The starting design was a nanobody modelled against RusA, a prophage-encoded Holliday junction resolvase from Clostridiaceae. All structures and effects described here are computational, with each outcome decided by a prediction of the interface and not by an assay.

Target sequence: MGPEGHIQTILTPNGKIEDELRITIPDIPPSNNKYMGRGSTYTQAFQYQAEKKKWQSVIGWLVREQKWAQNPLKKAVVEITYFFKDKRRRDPDNYSGKFILDSLVRAGVLQDDSFGNIELILKGNYDKKNPRTEVRVRKNE

Starting nanobody: EVQLVESGGGLVQAGGSLRLSCVASGITVSNRFMAWYRQPPGNERDWVATIFDEYTWYADSVKGRFTVSRDNAKNTLYLQMNSLEPEDTATYYCWDNRNDIWGQGTLVTVSS

In silico complex, binder last:
């Protein structure tokens, strides 16, 4: 159990709990609304691509540290839990996990992120001192 | 064997600055998730800052005052702490994500 709840370095690194991937990121993707509002689309496009690159880099590295040795999962359950730093209202459809799911596909954890491939579970919690995103991926039968 | 050794703690007046160092051996500090935590007296260990590649993250309580950085040539992680407040008094720990390894800690005391 790491100090941030990041990576499980304990008894079951990656493959011990039957192909469950667990990663923790000390960040939360911005609301989907951030890139869909009116205003400068040029600035929003650069910000969108920078955020995308960050999540790809972070998730790619964390997957590699887990030594994920399996073929990309054809059927998976993906659970994303956000720990927000405050209790402001957030709607789950604004935190759909697009950057996370795309990054999991790019990193070779998922074959694709369509309804035919995944069941997606989104959860919202509160942790003022340690805001973060926890992602769990397991094979679905 | 992976080791992390923190240093640079001490007594400082409020408003002052300190720079903490975490020297690593057995791993390189480059391109890896590393973090600073702190444990105030009688309290649990709190997250302070994380660094990975070009990206940094900070707890709200330290944002704008603290800066995490690294020097790959010296294999050292730094925490520059500015505008220190009495609430920053704690033992500060360096943490390596991959090996789940902690340093021994370095005490920072901020007097008013």
């Amino acid at each position: 159990m790491g100090p941030e709840g990041h990576i499980q370095t304990i008894l079951t690194p990656n493959g011990k709990i039957e192909d469950e991937l667990r990663i923790t990121i000390p960040d939360i993707p911005p609301s989907n609304n951030k890139y869909m509002g009116r205003g400068s689309t040029y600035t929003q496009a650069f910000q969108y691509q920078a955020e995308k690159k960050k999540w790809q880099s972070v998730i790619g590295w964390l997957v590699r540290e887990q030594k994920w040795a399996q073929n990309p999962l054809k059927k998976a359950v993906v659970e994303i839990t956000y720990f927000f730093k405050d209790k402001r209202r957030r709607d789950p459809d604004n935190y759909s996990g697009k950057f996370i799911l795309d990054s999991l596909v790019r990193a070779g954890v998922l074959q694709d992120d369509s309804f035919g491939n995944i069941e997606l579970i989104l959860k919202g919690n509160y942790d003022k001192k340690n805001p973060r995103t926890e992602v769990r991926v397991r094979k679905n039968e | 064997e992976v080791q992390l050794v923190e240093s640079g703690g001490g007594l400082v007046q409020a408003g002052g600055s300190l720079r903490l160092s975490c020297v690593a051996s057995g791993i390189t500090v480059s391109n890896r998730f590393m973090a600073w935590y702190r444990q105030p007296p009688g309290n649990e260990r709190d997250w302070v800052a994380t660094i990975f590649d070009e990206y940094t993250w900070y707890a709200d309580s330290v944002k704008g005052r603290f800066t995490v950085s690294r020097d790959n040539a010296k294999n050292t992680l730094y925490l520059q702490m500015n505008s220190l407040e009495p609430e920053d008094t704690a033992t500060y720990y360096c943490w390596d994500n991959r090996n789940d390894i902690w340093g021994q800690g370095t005490l920072v005391t901020v007097s008013s």

Residues are numbered sequentially along each chain, not by an antibody scheme. The binder sat against a target helix bearing Lys54, Ser57, Val58, Trp61, Leu62 and Glu65, and against a neighbouring loop bearing Pro26 and Asp27. Its Phe33 (CDR1) and Phe52, Tyr55 and Trp57 (CDR2) covered much of this surface, while Arg98 (CDR3) paired with target Glu65. Framework residues Asp46 and Asp60 formed salt bridges with target Lys129 and Lys85, respectively.

Every mutation was made in the binder. Each variant was built on and compared with the template, the best design up to that point.

## Variant 1: Thr50Asn and Phe52Asp

In CDR2, Thr50 rested on target Pro26, and Phe52 lay against Ser57, Val58 and Trp61 of the target helix. Replacing both was predicted to weaken binding greatly, and the template was kept. No reliable pose emerged. A carboxylate is costly to bury against valine and tryptophan, so Asp52 was a plausible cause, although Asn50 may have contributed.

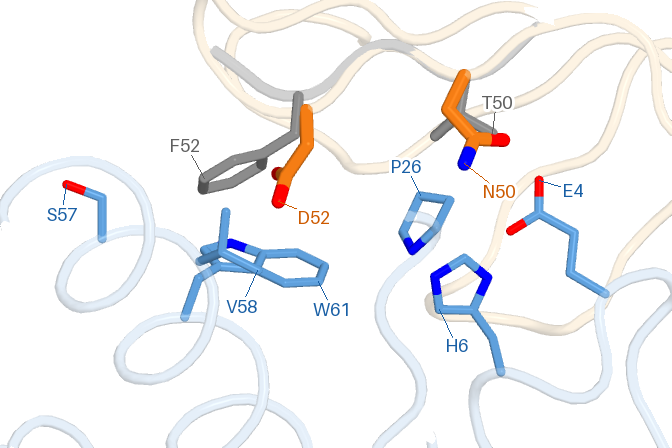
Phe52Asp and Thr50Asn are overlaid on the template's pose near target Pro26, Val58 and Trp61, with old side chains gray, new ones orange and target residues blue. Throughout, dashed lines are the polar contacts of just the one model drawn; a bond that most other predictions lack is treated as absent in the text.

## Variant 2: Thr50Ile and Tyr55His

This pair altered the contact of Thr50 with target Pro26 and that of Tyr55 with target Lys54. The result was a large predicted loss, and neither mutation was retained. The binder could not be placed with confidence. Isoleucine may have crowded a position suited to a small hydroxyl side chain, or histidine may have covered the lysine less well than tyrosine.

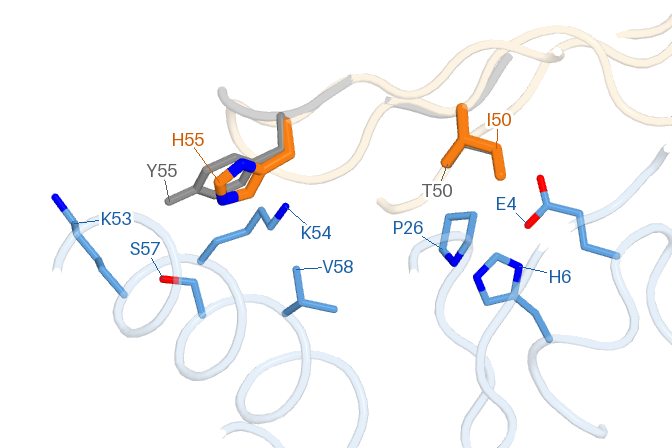
Tyr55His and Thr50Ile are overlaid on the template's pose near target Pro26, Lys54 and Val58.

## Variant 3: Phe33Glu and Thr50Asp

Phe33 bridged target Pro26, Val58, Trp61 and Leu62, with Thr50 also touching Pro26. The calculation strongly disfavored the double mutation, leaving the template unchanged. No dependable complex was obtained, probably because two acidic groups now faced a largely nonpolar patch.

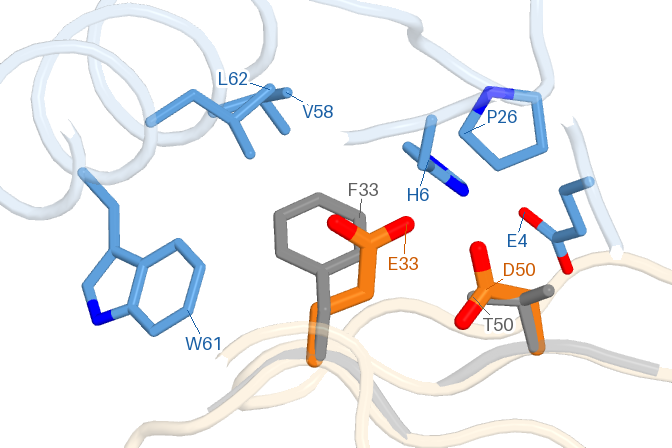
Phe33Glu and Thr50Asp are overlaid on the template's pose near target Pro26, Val58, Trp61 and Leu62.

## Variant 4: Tyr55Lys and Asp100Gln

Tyr55 leaned on target Lys54, whereas Asp100 in CDR3 only grazed target Met1 and Gly2. This variant was predicted to bind far more weakly and was discarded. Its placement was uncertain. The loss of the ring and a new positive charge beside target Lys54 offered a likely explanation, though the mutations were not separated.

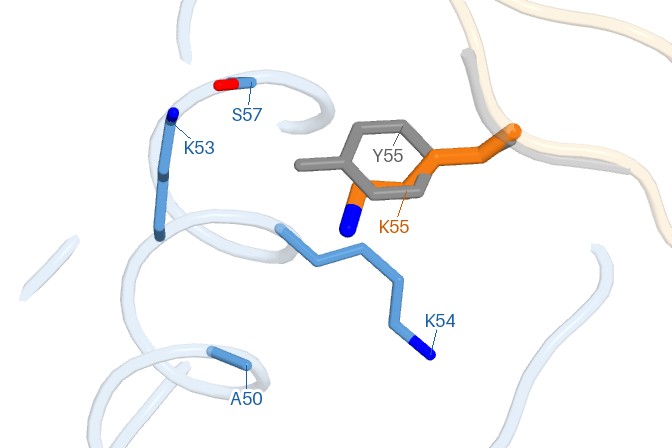
Tyr55Lys is overlaid on the template's pose near target Lys53, Lys54 and Ser57.

## Variant 5: Phe33Tyr and Phe52Leu

Both phenylalanines contacted target Val58 and Trp61, with Phe33 also reaching Pro26 and Leu62, and Phe52 reaching Ser57. The pair gave a predicted gain and became the template.

In a shifted pose, Tyr33 hydrogen-bonded to the backbone of target Thr24 while staying against Pro26 and Leu62. Leu52 fitted against target Val58, Trp61 and Leu62. Binder Tyr55 spread onto target Ser57 and Val58, and binder Arg32 lost its packing with Trp61. Keeping nonpolar cover while adding a polar contact probably helped, but neither mutation could be credited alone.

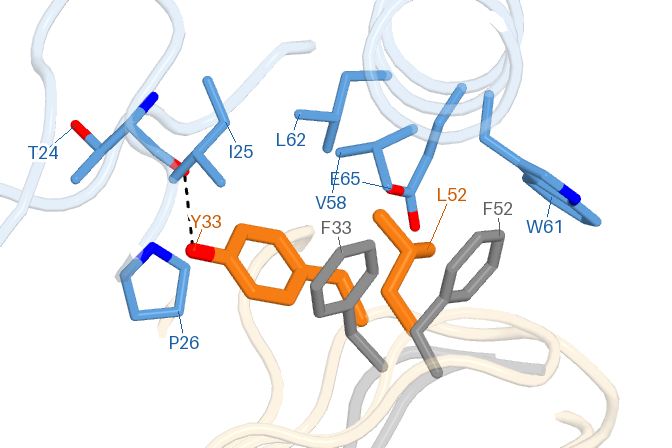
Phe33Tyr and Phe52Leu are shown with target Thr24, Pro26, Val58, Trp61 and Leu62.

## Variant 6: Leu52Gly and Tyr55Glu

Leu52 covered target Val58, Trp61 and Leu62, and Tyr55 covered Lys54, Ser57 and Val58. A large predicted loss followed their replacement, so the template stood. No trustworthy pose was found. Glutamate could in principle pair with target Lys54, but this apparently could not make up for stripping so much nonpolar contact from the helix.

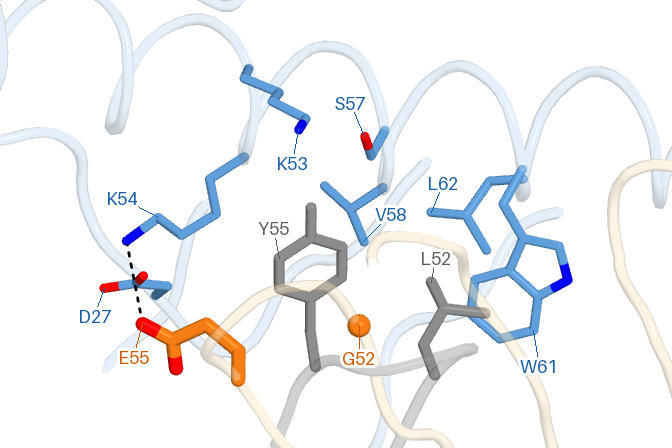
Tyr55Glu and Leu52Gly are shown with target Lys54, Val58, Trp61 and Leu62.

## Variant 7: Tyr33Phe and Asn97Gly

Tyr33 bonded to the backbone of target Thr24 and lay on Pro26 and Leu62, while Asn97 in CDR3 brushed target Thr12 and Glu65. These mutations were predicted to weaken binding and were dropped. The binder adopted a different pose, with Phe33 against target Pro3 and Trp61, and Gly97 scarcely reaching Trp61. Removing the hydroxyl or loosening CDR3 with glycine may have undermined the earlier arrangement.

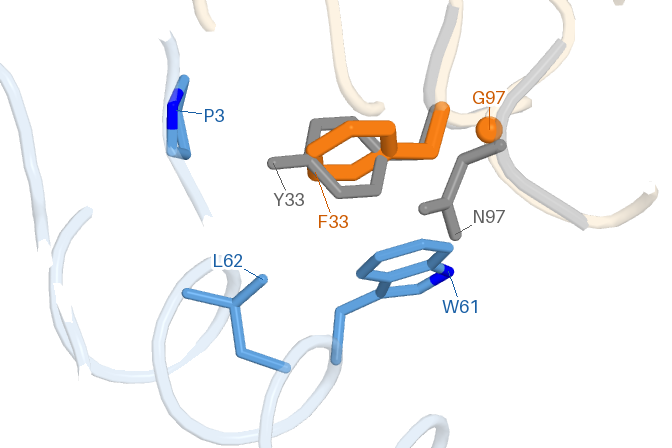
Tyr33Phe and Asn97Gly are shown near target Pro3, Trp61 and Leu62, with the template laid onto the variant's pose.

## Variant 8: Arg32Gln and Arg98Pro

Arg32 in CDR1 made only glancing contact with target Glu65. Arg98 rested on that glutamate but also sat near the like-charged target Lys67. Predicted binding was essentially unchanged, and the template was kept.

Pro98 lay against target Trp61 and Glu65, and Gln32 grazed Trp61. As the pose shifted, the backbone of binder Asn31 gained a hydrogen bond to Trp61, while Leu52 left target Val58. These changes may have cancelled, and neither arginine appeared essential.

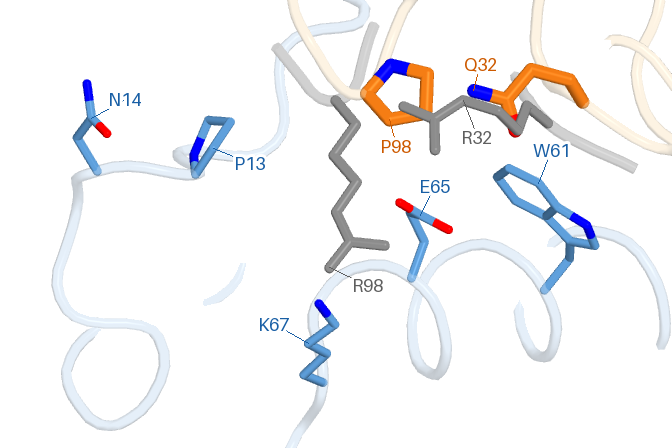
Arg98Pro and Arg32Gln are shown with target Trp61, Glu65 and Lys67.

## Variant 9: Thr50Ser and Asp53Tyr

Thr50 touched target Pro26, and Asp53 in CDR2 both packed against and hydrogen-bonded to target Trp61. The calculation was about neutral toward this pair, which was not carried forward. Ser50 still met Pro26, and Tyr53 met Trp61 without the hydrogen bond. The pose shifted, and Tyr33 lost its bond to target Thr24, suggesting that this bond was dispensable. Serine was probably tolerated because, like threonine, it is small and carries a hydroxyl.

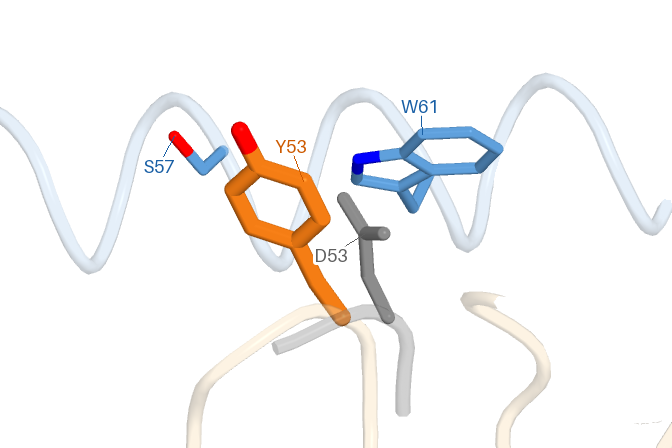
Asp53Tyr is shown with target Ser57 and Trp61.

## Variant 10: Asn97Tyr and Arg98Pro

Asn97 had only marginal contact with target Thr12 and Glu65, while Arg98 lay on Glu65 near Lys67. The variant was predicted to bind more tightly and became the template.

Tyr97 hydrogen-bonded to the backbone of target Thr24 and packed against Thr24 and Leu62, and Pro98 stayed on Glu65. In the shifted pose, binder Asn31 bonded to target Trp61, framework Trp47 traded target Pro26 for Pro131, and Leu52 left Val58 and Leu62. Because Pro98 had been part of a neutral pair in variant 8, the longer reach of Tyr97 was the likelier contributor, although it was not tested alone.

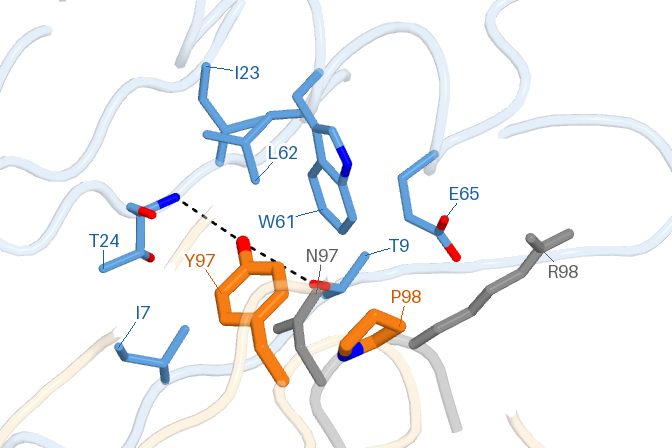
Asn97Tyr and Arg98Pro are shown with target Thr24, Trp61, Leu62 and Glu65.

## Variant 11: Tyr33Phe and Asp100Gly

Tyr33 now contacted target Pro26, Trp61 and Leu62 and bonded to the Thr24 backbone, while Asp100 touched target His6. The mutations were strongly disfavored by the calculation and were not kept. Phe33 retained only Trp61 and Leu62, and Gly100 made no lasting contact. Binder Tyr97 also lost its Thr24 bond and its packing on Leu62. As in variant 7, tyrosine seemed to suit position 33 better than phenylalanine, but an accompanying glycine again clouded the comparison.

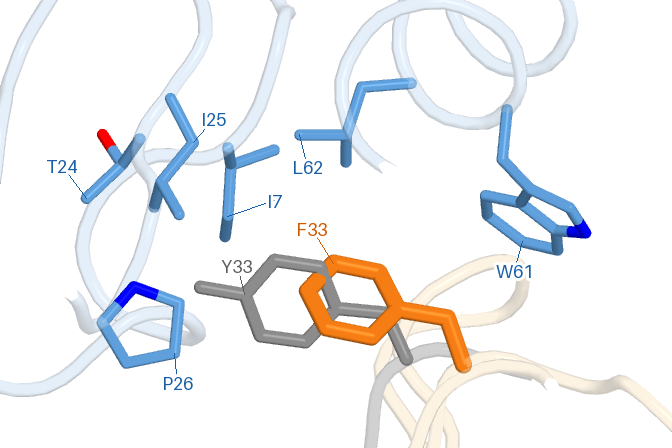
Tyr33Phe is shown with target Thr24, Pro26, Trp61 and Leu62.

## Variant 12: Asp53Leu and Tyr97Arg

Asp53 had no persistent target contact in this template, whereas Tyr97 bonded to target Thr24 and packed against it and Leu62. Together the mutations were predicted to strengthen binding, and both entered the template.

Leu53 settled on target Ser57, and Arg97 lay along target Ile7 and formed a salt bridge with Glu65. Binder Tyr33 gave up its Thr24 bond but reached target Glu4, while framework Tyr37 hydrogen-bonded to Glu4 and touched Gly2. Binder Asp46 and Trp47 lost packing on target Lys129 and Pro131, respectively. The charge pair, the added nonpolar contact and the engagement of the target's N-terminal loop may all have contributed.

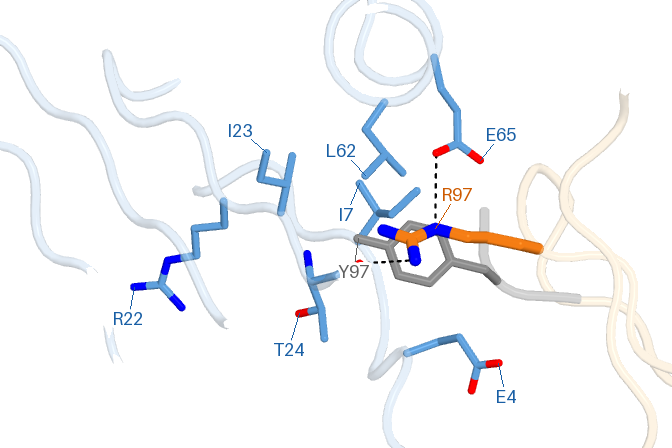
Tyr97Arg is shown with target Glu4, Ile7, Thr24 and Glu65.

## Variant 13: Arg32Met and Trp57Ile

Arg32 skimmed target Trp61, while Trp57 spanned target Pro26, Asp27 and Val58 and hydrogen-bonded to Asp27. The outcome was a large predicted loss, and the template remained. The complex could not be modelled reliably. Trp57Ile was the likelier cause, since isoleucine has neither the broad face of the indole ring nor its hydrogen-bond donor.

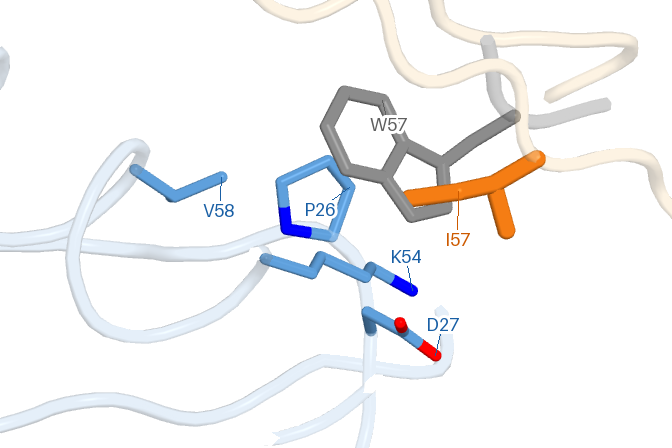
Trp57Ile is shown with target Pro26, Asp27 and Val58.

## Variant 14: Tyr33Thr and Trp95Tyr

Tyr33 lay against target Glu4, Trp61 and Leu62, and Trp95 in CDR3 also rested on Glu4. With both replaced, the binder was predicted to bind much more weakly, and the variant was set aside. Thr33 formed hydrogen bonds with target Glu65, but Tyr95 hardly reached Glu4, and framework Tyr37 and Trp47 lost their bonds to it. The smaller side chains probably left both the helix and the N-terminal loop poorly supported.

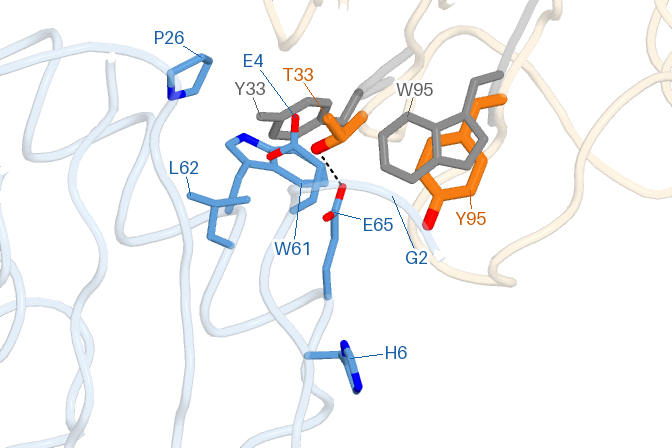
Tyr33Thr and Trp95Tyr are shown with target Glu4, Trp61, Leu62 and Glu65.

## Variant 15: Tyr33Ser and Tyr55Gln

These mutations replaced the ring of Tyr33, on target Glu4, Trp61 and Leu62, and that of Tyr55, on target Lys54 and Val58. They were predicted to weaken binding sharply and were discarded. The pose shifted, with the Ser33 backbone bonding to target Glu65 and Gln55 keeping only Lys54. Binder Tyr37 and Trp47 lost contacts with the target's N-terminal loop. Again, a new hydrogen bond did not appear to compensate for lost aromatic packing.

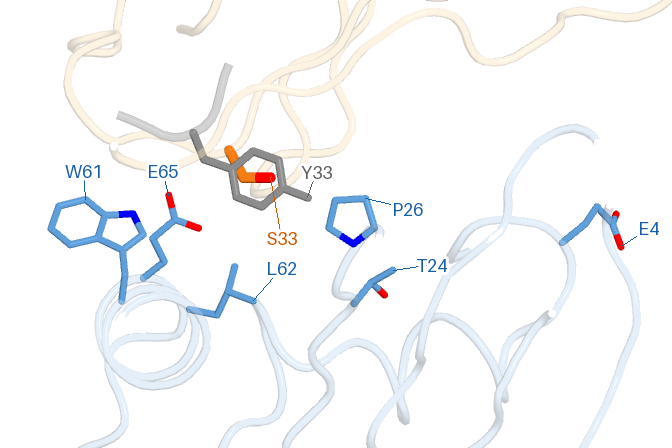
Tyr33Ser is shown with target Glu4, Trp61, Leu62 and Glu65.

## Variant 16: Arg32Pro and Asp100Glu

Both positions were peripheral, with Arg32 just reaching target Trp61 and Asp100 lacking a stable contact. The calculation strongly disfavored the pair, and the template was unchanged. Pro32 packed against Trp61, while Glu100 remained unengaged. These local contacts did not explain the size of the loss. Proline may have distorted CDR1, since the neighbouring Tyr33 lost target Glu4, and binder Tyr37 and Trp47 lost target Gly2 and Pro3.

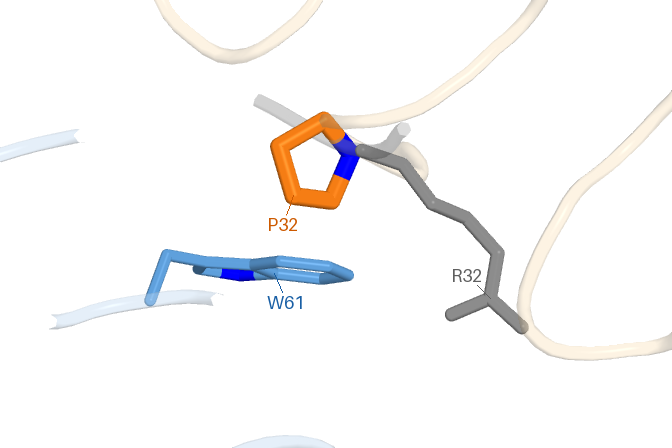
Arg32Pro is shown with target Trp61.

## Variant 17: Leu52Ile and Tyr55Val

Leu52 touched target Val58 and Trp61, and Tyr55 touched Lys54 and Val58. The substitutions produced a predicted loss and were not adopted. Ile52 kept Val58 but exchanged Trp61 for Leu62, and Val55 kept both partners. Binder Tyr33 regained its Thr24 bond but left target Glu4 and Trp61, and Tyr37 lost its bond to Glu4. Branching close to the backbone may have fitted the helix less well, even though both side chains were hydrophobic.

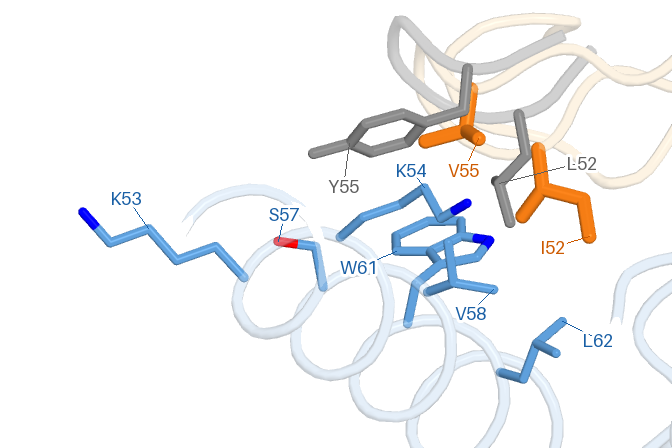
Tyr55Val and Leu52Ile are shown with target Lys54, Val58, Trp61 and Leu62.

## The resulting design

The best design overall was variant 12, which carried Phe33Tyr, Phe52Leu, Asp53Leu, Asn97Arg and Arg98Pro relative to the start. It was predicted to bind much more tightly than the starting nanobody, and its interface was modelled with confidence.

Final nanobody: EVQLVESGGGLVQAGGSLRLSCVASGITVSNRYMAWYRQPPGNERDWVATILLEYTWYADSVKGRFTVSRDNAKNTLYLQMNSLEPEDTATYYCWDRPNDIWGQGTLVTVSS

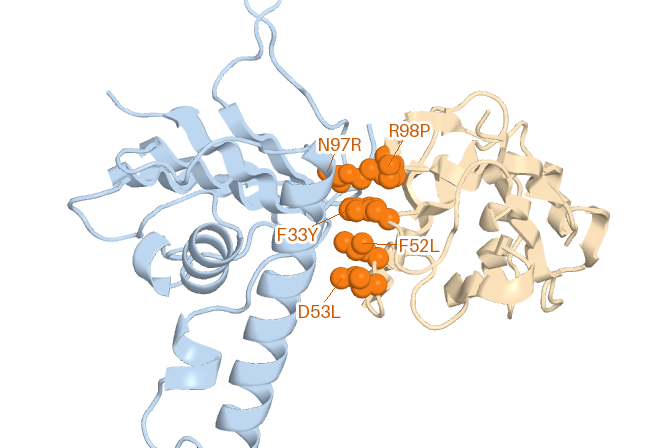
The whole final complex is shown with the target pale blue, the binder pale orange and the side chains that differ from the start as orange spheres.

## What the predictions favored

The predictions favored broad nonpolar cover of the target helix. This came from binder Tyr33 on Trp61 and Leu62, Leu52 on Val58 and Trp61, and Tyr55 on Lys54 and Val58, extended by Leu53 on Ser57 and Pro98 on Trp61. Binder Trp57 linked this surface to the Pro26 loop and hydrogen-bonded to target Asp27. At position 50, only the small hydroxyl residues threonine and serine appeared in designs that held up.

Polar partners surrounded this core. Binder Arg97 paired with target Glu65, and Asp46 and Asp60 paired with target Lys129 and Lys85. Target Glu4 received hydrogen bonds from binder Tyr37, Trp47 and Thr50 and packing from Tyr33 and Trp95. Several disfavored variants loosened this hold on the N-terminal loop, whereas the bond to target Thr24 proved dispensable.

The calculations argued against acidic residues at binder positions 33, 50 and 52, small residues at 33, glycine at 52, and proline at 32. Every replacement tried for Tyr55, Trp57, Trp95 or Asp100 also came with a predicted loss, although Asp100 had no clear role at the interface. Because mutations were always made in pairs, these preferences remain inferences about individual positions.